User: The target is an IDEAL domain-containing protein from Paenisporosarcina, possibly just one domain: MKLIQWSYTKRYQVKAIFDEFPNMILVFRTIGSYYFIFTTKGSIDNRYPTRKDYVEMELLVNEQLQTLQSYINRKSPLEMKWVDEWLQKKELPLTQLEVLSHKE

The starting design is a 94-residue minibinder: QLNIDYENPSPADVRLVLLDYLENGTFSEEQIRFLKRNAKLIKPSEADLARLAARFADDPETAKKNYERLKAAYEKGGEALIDALKEIGKEYLQ

Co-folded model of the target and the binder:
């Protein structure tokens, strides 16, 4: 999955479009240290998004906006499996992941 | 950090309670009462329903099934939507 478009719409609000869901617009907001999906607009033209798909969308936006560590700190053990998979695809060593996870 | 007006909520306040549910995967009894009391403010788009459906779906077929259940429930109103979402969540956690 790739983030293909994003822009600020309001202070602390970002809209995003992803390649796997080109007719969906995801509206992200921040309440402090990371961005979360606030509103979803548009239509489902391909496959229906799964829980994992929305976590990947959140990872991509928080990476883009340099809030990734704060986002990761909020994830459940199940979601952390998907985060770890996503980080491995970026070729990050596990040692660097442990440092990032403990860096507060 | 969420400053929700439980006495005179806006549509945004109601949405923030739903988002807390998506984060935690369960409703408290207080959240259920709040959402049902303010059910007229629950106005999800099709894409919002797909996002709610995805919370308890590990594959696209389950996400589609959950979406169809939530859409049918919302045609009956916001209270029915909350009941359907709670039921789907119970099934997922079994």
């Amino acid at each position: 999955m790739k983030l293909i478009q994003w822009s600020y719409t309001k202070r602390y609000q970002v809209k995003a479009i992803f390649d796997e869901f080109p007719n969906m617009i995801l509206v992200f907001r921040t309440i402090g240290s990371y961005y979360f999906i606030f509103t979803t607009k548009g239509s489902i033209d391909n496959r229906y998004p799964t829980r994992k798909d929305y976590v990947e969308m959140e990872l991509l936006v928080n990476e883009q906006l340099q809030t990734l560590q704060s986002y990761i700190n909020r994830k459940s053990p199940l979601e952390m499996k998907w985060v770890d998979e996503w980080l491995q695809k970026k070729e990050l060593p596990l040692t660097q992941l442990e440092v990032l996870s403990h860096k507060e | 950090q969420l400053n929700i007006d439980y006495e005179n909520p806006s549509p945004a306040d109601v949405r923030l309670v739903l988002l807390d549910y998506l984060e935690n995967g369960t409703f408290s009894e207080e959240q259920i009462r709040f959402l049902k009391r303010n059910a007229k403010l629950i106005k999800p788009s099709e894409a919002d329903l797909a996002r709610l459906a995805a919370r308890f779906a590990d594959d696209p077929e389950t996400a589609k099934k959950n979406y169809e259940r939530l859409k049918a429930a919302y045609e009956k109103g916001g209270e029915a939507l909350i009941d359907a979402l709670k039921e789907i969540g119970k099934e997922y956690l079994q």

How does it sit?

Model: Binder helix 1 lies against target F36, F38 and T39. Helix 3 runs from the strand around target T40 to target Y54, and helix 4 meets the target loop carrying Y48 and T50. All structures and binding changes here are computed, not measured. Each step is compared with the incumbent, the best design so far.

User: Binder A54 rests against target T50 and Y54 and shares a backbone hydrogen bond with target R51. True or false: A54D would favor binding.

Model: False; it is predicted to disfavor binding strongly, and no reliable pose emerges. A larger, charged side chain may not fit here.

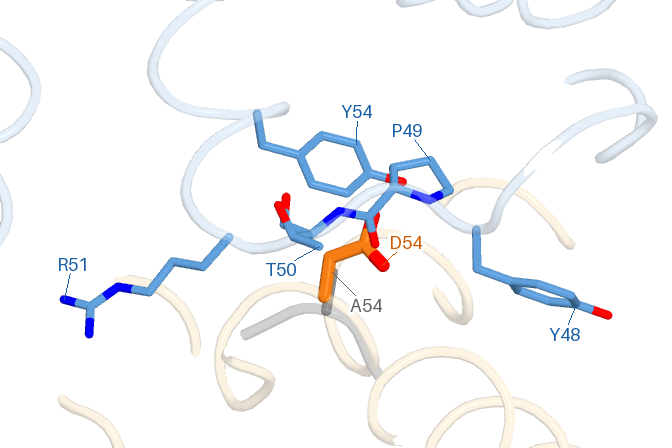
A54D is overlaid on the earlier pose, with the old side chain gray, the new one orange, and target Y48, P49, T50, R51 and Y54 blue. In every panel, a dashed line is a polar contact in that particular model; the text goes by what most predictions agree on, which may be fewer bonds.

User: Binder R15 touches target F38 and T39 and hydrogen-bonds to the F38 backbone. Is binding lower or higher after R15L plus A54L?

Model: Much lower, in the prediction, with no dependable placement. Losing arginine's hydrogen bond or crowding position 54 could each be responsible.

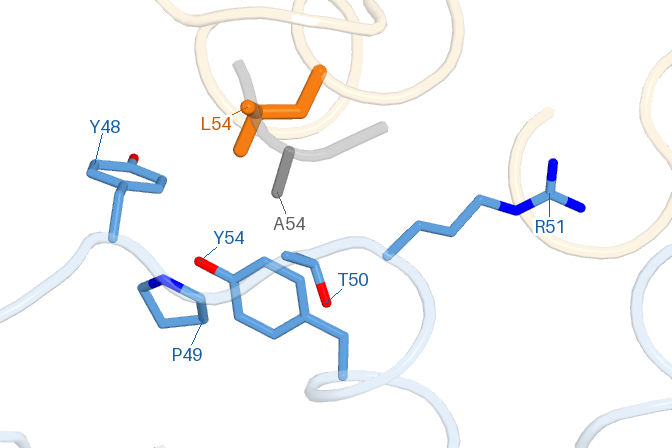
A54L is shown with target T50, R51 and Y54.

User: Binder L19 sits against target F36 and F38, while binder D48 hydrogen-bonds to the target T40 backbone. Is binding preserved with L19E and D48S?

Model: No, predicted binding is greatly reduced, and the pose is uncertain. A charge beside aromatic rings may be costly, or serine may be too short for aspartate's bond; the effects cannot be separated.

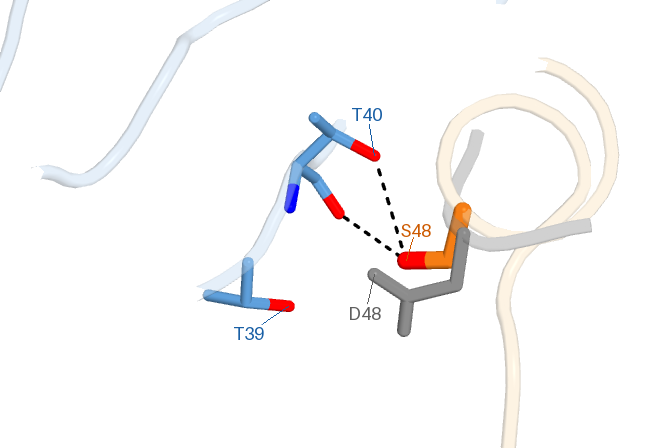
D48S is shown with target T39 and T40.

User: Binder K64 leans on target Y48. Does K64W weaken binding?

Model: Yes, sharply, according to the prediction. No convincing complex results, perhaps because a rigid ring cannot fit where flexible lysine does.

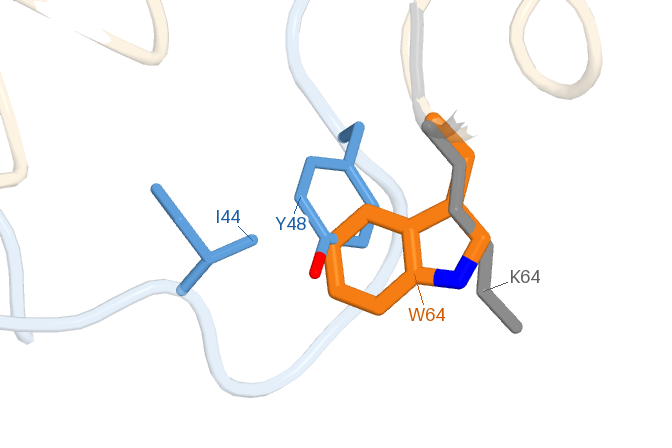
K64W is overlaid on the earlier pose beside target I44 and Y48.

User: Binder loop residue D58 only grazes target T50. True or false: D58K would favor binding.

Model: False; modelled binding falls steeply, leaving no trustworthy pose. So faint a contact does not explain the loss.

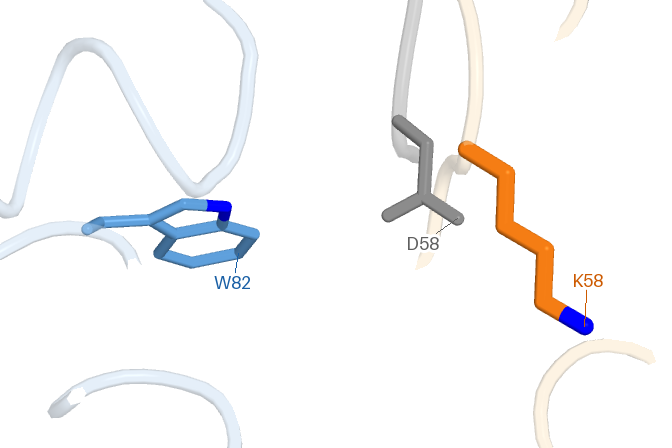
D58K is overlaid on the earlier pose near target W82.

User: Binder A50 touches target I44, a helical turn from binder A54. Is binding lower or higher after A50L with A54L?

Model: Far lower, as computed, with the placement unresolved. The leucines may hold helix 3 away from the target, though neither is tested alone.

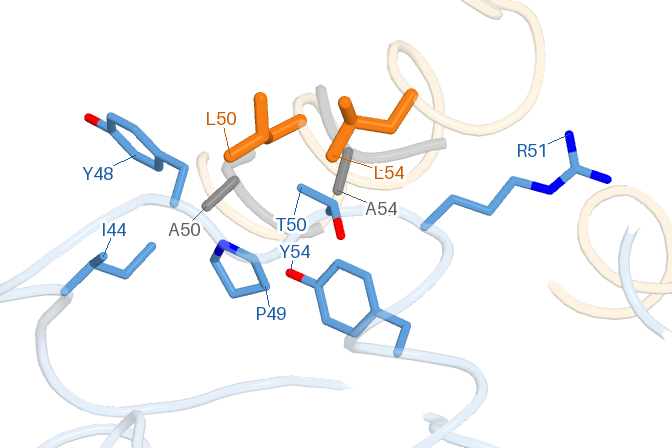
A50L and A54L are shown with target I44, Y48, T50 and Y54.

User: Is binding preserved with A54M alone, replacing the alanine against target T50 and Y54?

Model: No, it is predicted to drop heavily, without a clear pose. Neutral methionine fares like aspartate, suggesting that size is the problem.

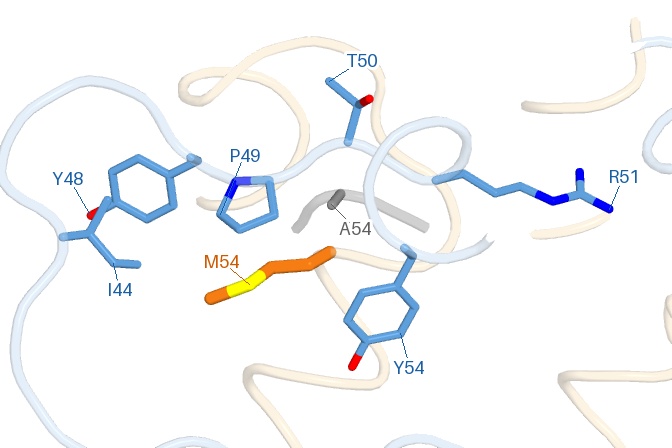
A54M is shown with target T50, R51 and Y54.

User: Binder Y67, in helix 4, lies against target Y48. Does Y67K weaken binding?

Model: Yes, the expected loss is large, and no reliable arrangement appears. Charged, flexible lysine may be a poor partner for the target ring from this position.

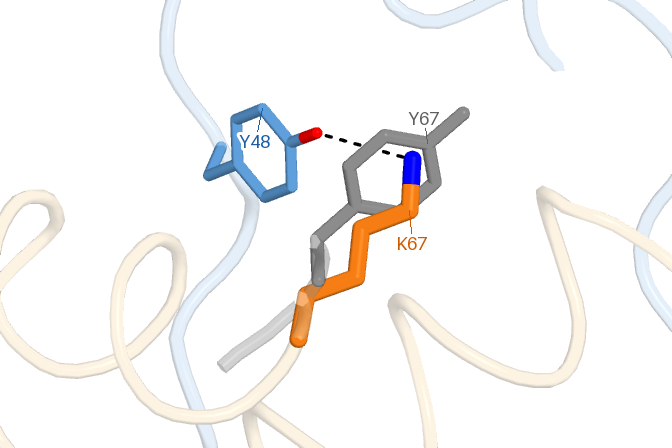
Y67K is shown with target Y48.

User: Binder loop residue A57 shares a backbone hydrogen bond with target R51. True or false: A57E would favor binding.

Model: False; predicted binding is far weaker and the pose doubtful. Glutamate could in principle attract that arginine, but may instead disturb the loop.

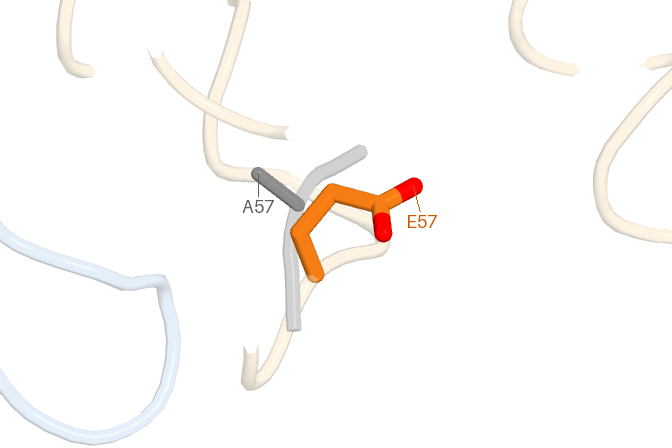
A57E is shown with no target residue near enough to draw.

User: Is binding lower or higher after the smaller substitution A57S, at the same backbone contact?

Model: Again much lower in the prediction, with no settled pose. The loop may prefer alanine, but the contacts do not say why, since serine offers the same backbone groups.

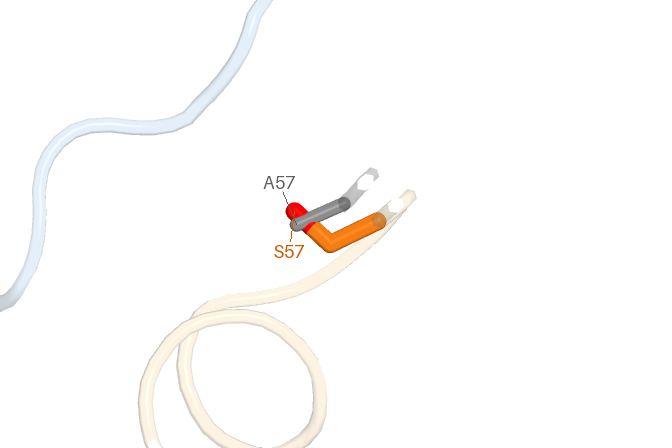
A57S is shown with no target residue within drawing range.

User: Returning to binder Y67 against target Y48, is binding preserved in the Y67N variant?

Model: Preserved and improved, as modelled. N67 still touches target Y48 and adds a hydrogen bond to it, so a short, neutral amide may suit this spot better than tyrosine or lysine. This variant replaces the starting design as the incumbent.

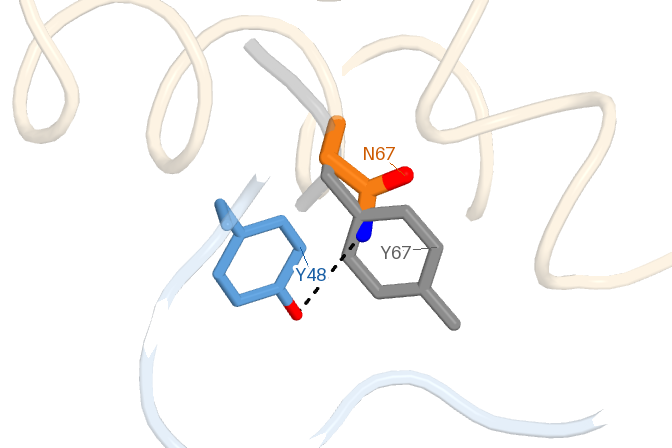
Y67N is shown with target Y48.

User: Binder loop residue K43 has no lasting target contact, and binder R55, in helix 3, presses against the similarly charged target R51. Does K43G with R55Q weaken binding?

Model: Yes, it is predicted to. G43 makes no stable contact either, Q55 only brushes target R51, and binder R15 loses its bond to the target F38 backbone. Lost packing or a looser loop may outweigh any relief from repulsion. Neither substitution is kept.

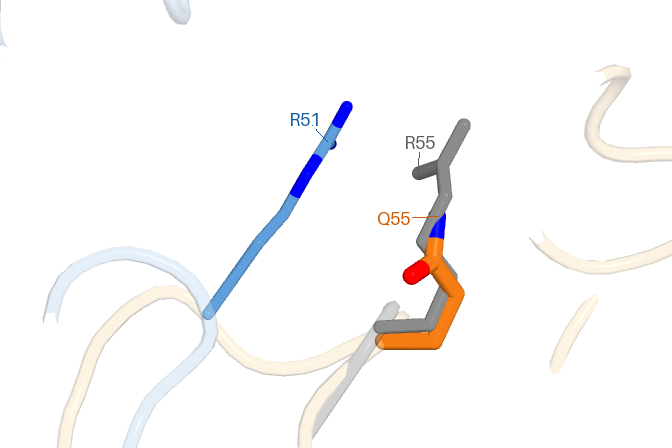
R55Q is shown with target R51.

User: In the incumbent, binder L19 touches target F36 and F38, and binder A54 touches target T50 and Y54. True or false: L19N with A54G would favor binding.

Model: True, by the prediction. N19 hydrogen-bonds to the target backbone at I37 and F38, and G54 makes a backbone bond with target R51. Binder R51 trades its bond to the target I37 backbone for bonds to the F38 backbone and T40. Binder R55 gains a backbone bond to target R51, while binder R15 loses its bond to target F38.

Glycine may let helix 3 settle closer, and asparagine can donate hydrogen bonds to the strand, which charged glutamate cannot. Neither earns the credit alone, and both join Y67N in the incumbent.

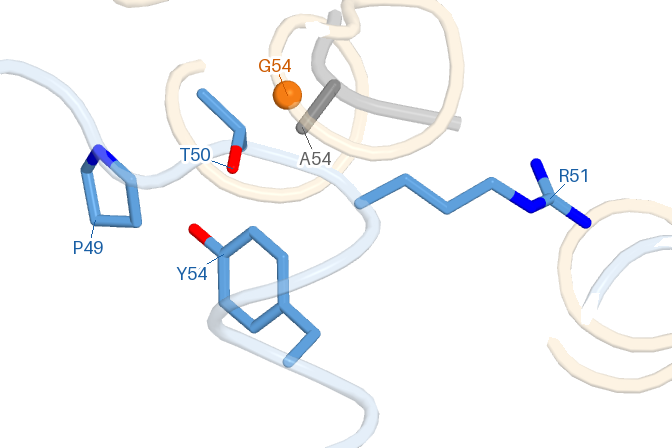
A54G is shown with target P49, T50, R51 and Y54.

User: Binder L2 now lacks a consistent target contact. Binder R55, besides its backbone bond, touches target Y54, forms salt bridges with target E58 and E79, and lies near positive target K75. Is binding lower or higher after L2D with R55H?

Model: Neither; computed binding is essentially the same, so the incumbent stays. D2 remains unengaged, H55 just skims target R51 and Y54, and hydrogen bonds disappear from binder R15 and D48 to target T39 and from binder R51 to target F38. Those contacts may be dispensable.

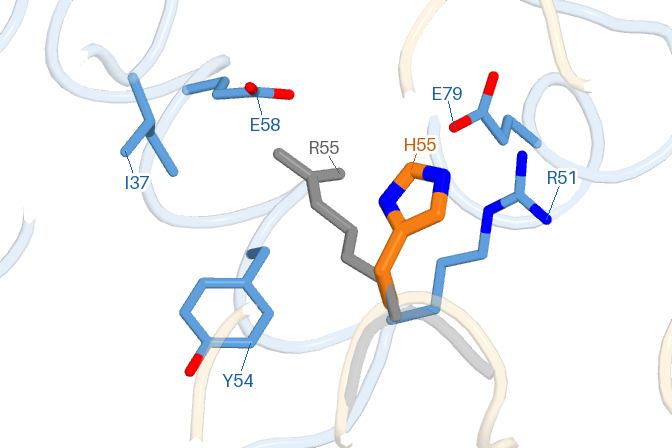
R55H is shown with target R51, Y54, E58 and E79.

User: Binder R51 lies against target I37 and Y54 and hydrogen-bonds to target F38, T40 and, through its own backbone, Y54. Is binding preserved in the R51F variant?

Model: Yes, essentially preserved in the prediction. F51 covers target I37, T40 and Y54 and keeps its backbone bond. Binder R15 regains its bond to target F38, and the backbones of binder A47 and D48 bond to target T40, which may offset arginine's lost bonds. The incumbent is unchanged.

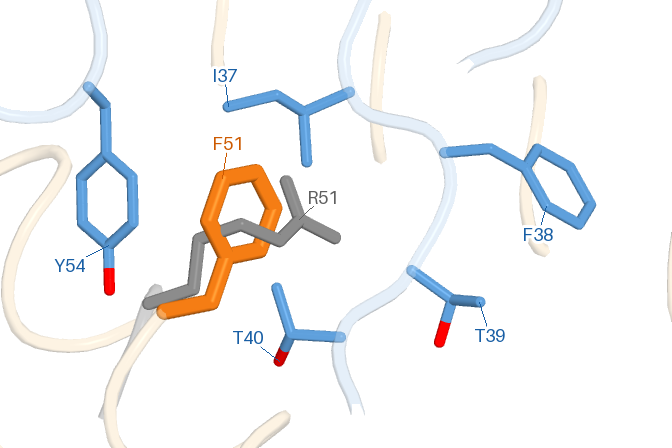
R51F is shown with target I37, F38, T40 and Y54.

User: Binder R55 still pairs with target E58 and E79. Does R55Q alone weaken binding?

Model: No, predicted binding looks unaffected, and the incumbent stands. Q55 has only glancing contact with target R51, Y54 and E79, and the same bonds to target T39 and F38 vanish as with L2D and R55H. The salt bridges seem to add little overall. This does not pin the earlier loss on K43G, because the incumbent has since changed.

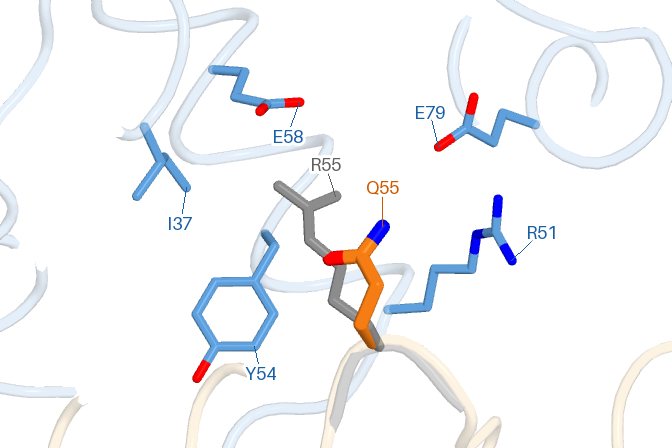
R55Q is shown with target R51, Y54, E58 and E79.

User: Which design comes out best?

Model: The one carrying L19N, A54G and Y67N, predicted to bind far better than the start and with a confidently modelled interface: QLNIDYENPSPADVRLVLNDYLENGTFSEEQIRFLKRNAKLIKPSEADLARLAGRFADDPETAKKNNERLKAAYEKGGEALIDALKEIGKEYLQ

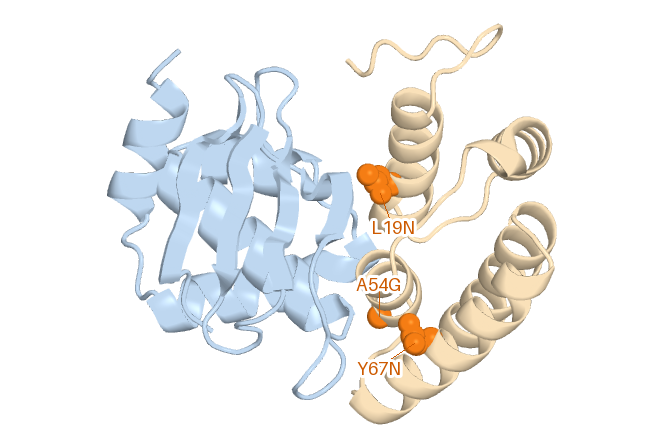
The final complex shows the target in pale blue and the binder in pale orange, with L19N, A54G and Y67N as orange spheres.

User: What does this target want from a binder?

Model: The predictions favor hydrogen bonds along the target strand from I37 to T40, supplied by binder R15, N19, S45, D48 and R51, beside hydrophobic contact from binder L16 to target F36 and F38. They favor a tiny residue at binder 54 and alanine at 57, whose backbones meet target R51. Against target Y48 they favor binder K64 and N67, although N67 retains only its packing in the final design. Binder 51 accepts arginine or phenylalanine, and 55 can forgo its salt bridges.

On the binder, they argue against anything larger than alanine at 54, glutamate or serine at 57, lysine at 58 or 67, and tryptophan at 64. R15L, L19E, K43G, D48S and A50L are suspect, but appear only in paired substitutions.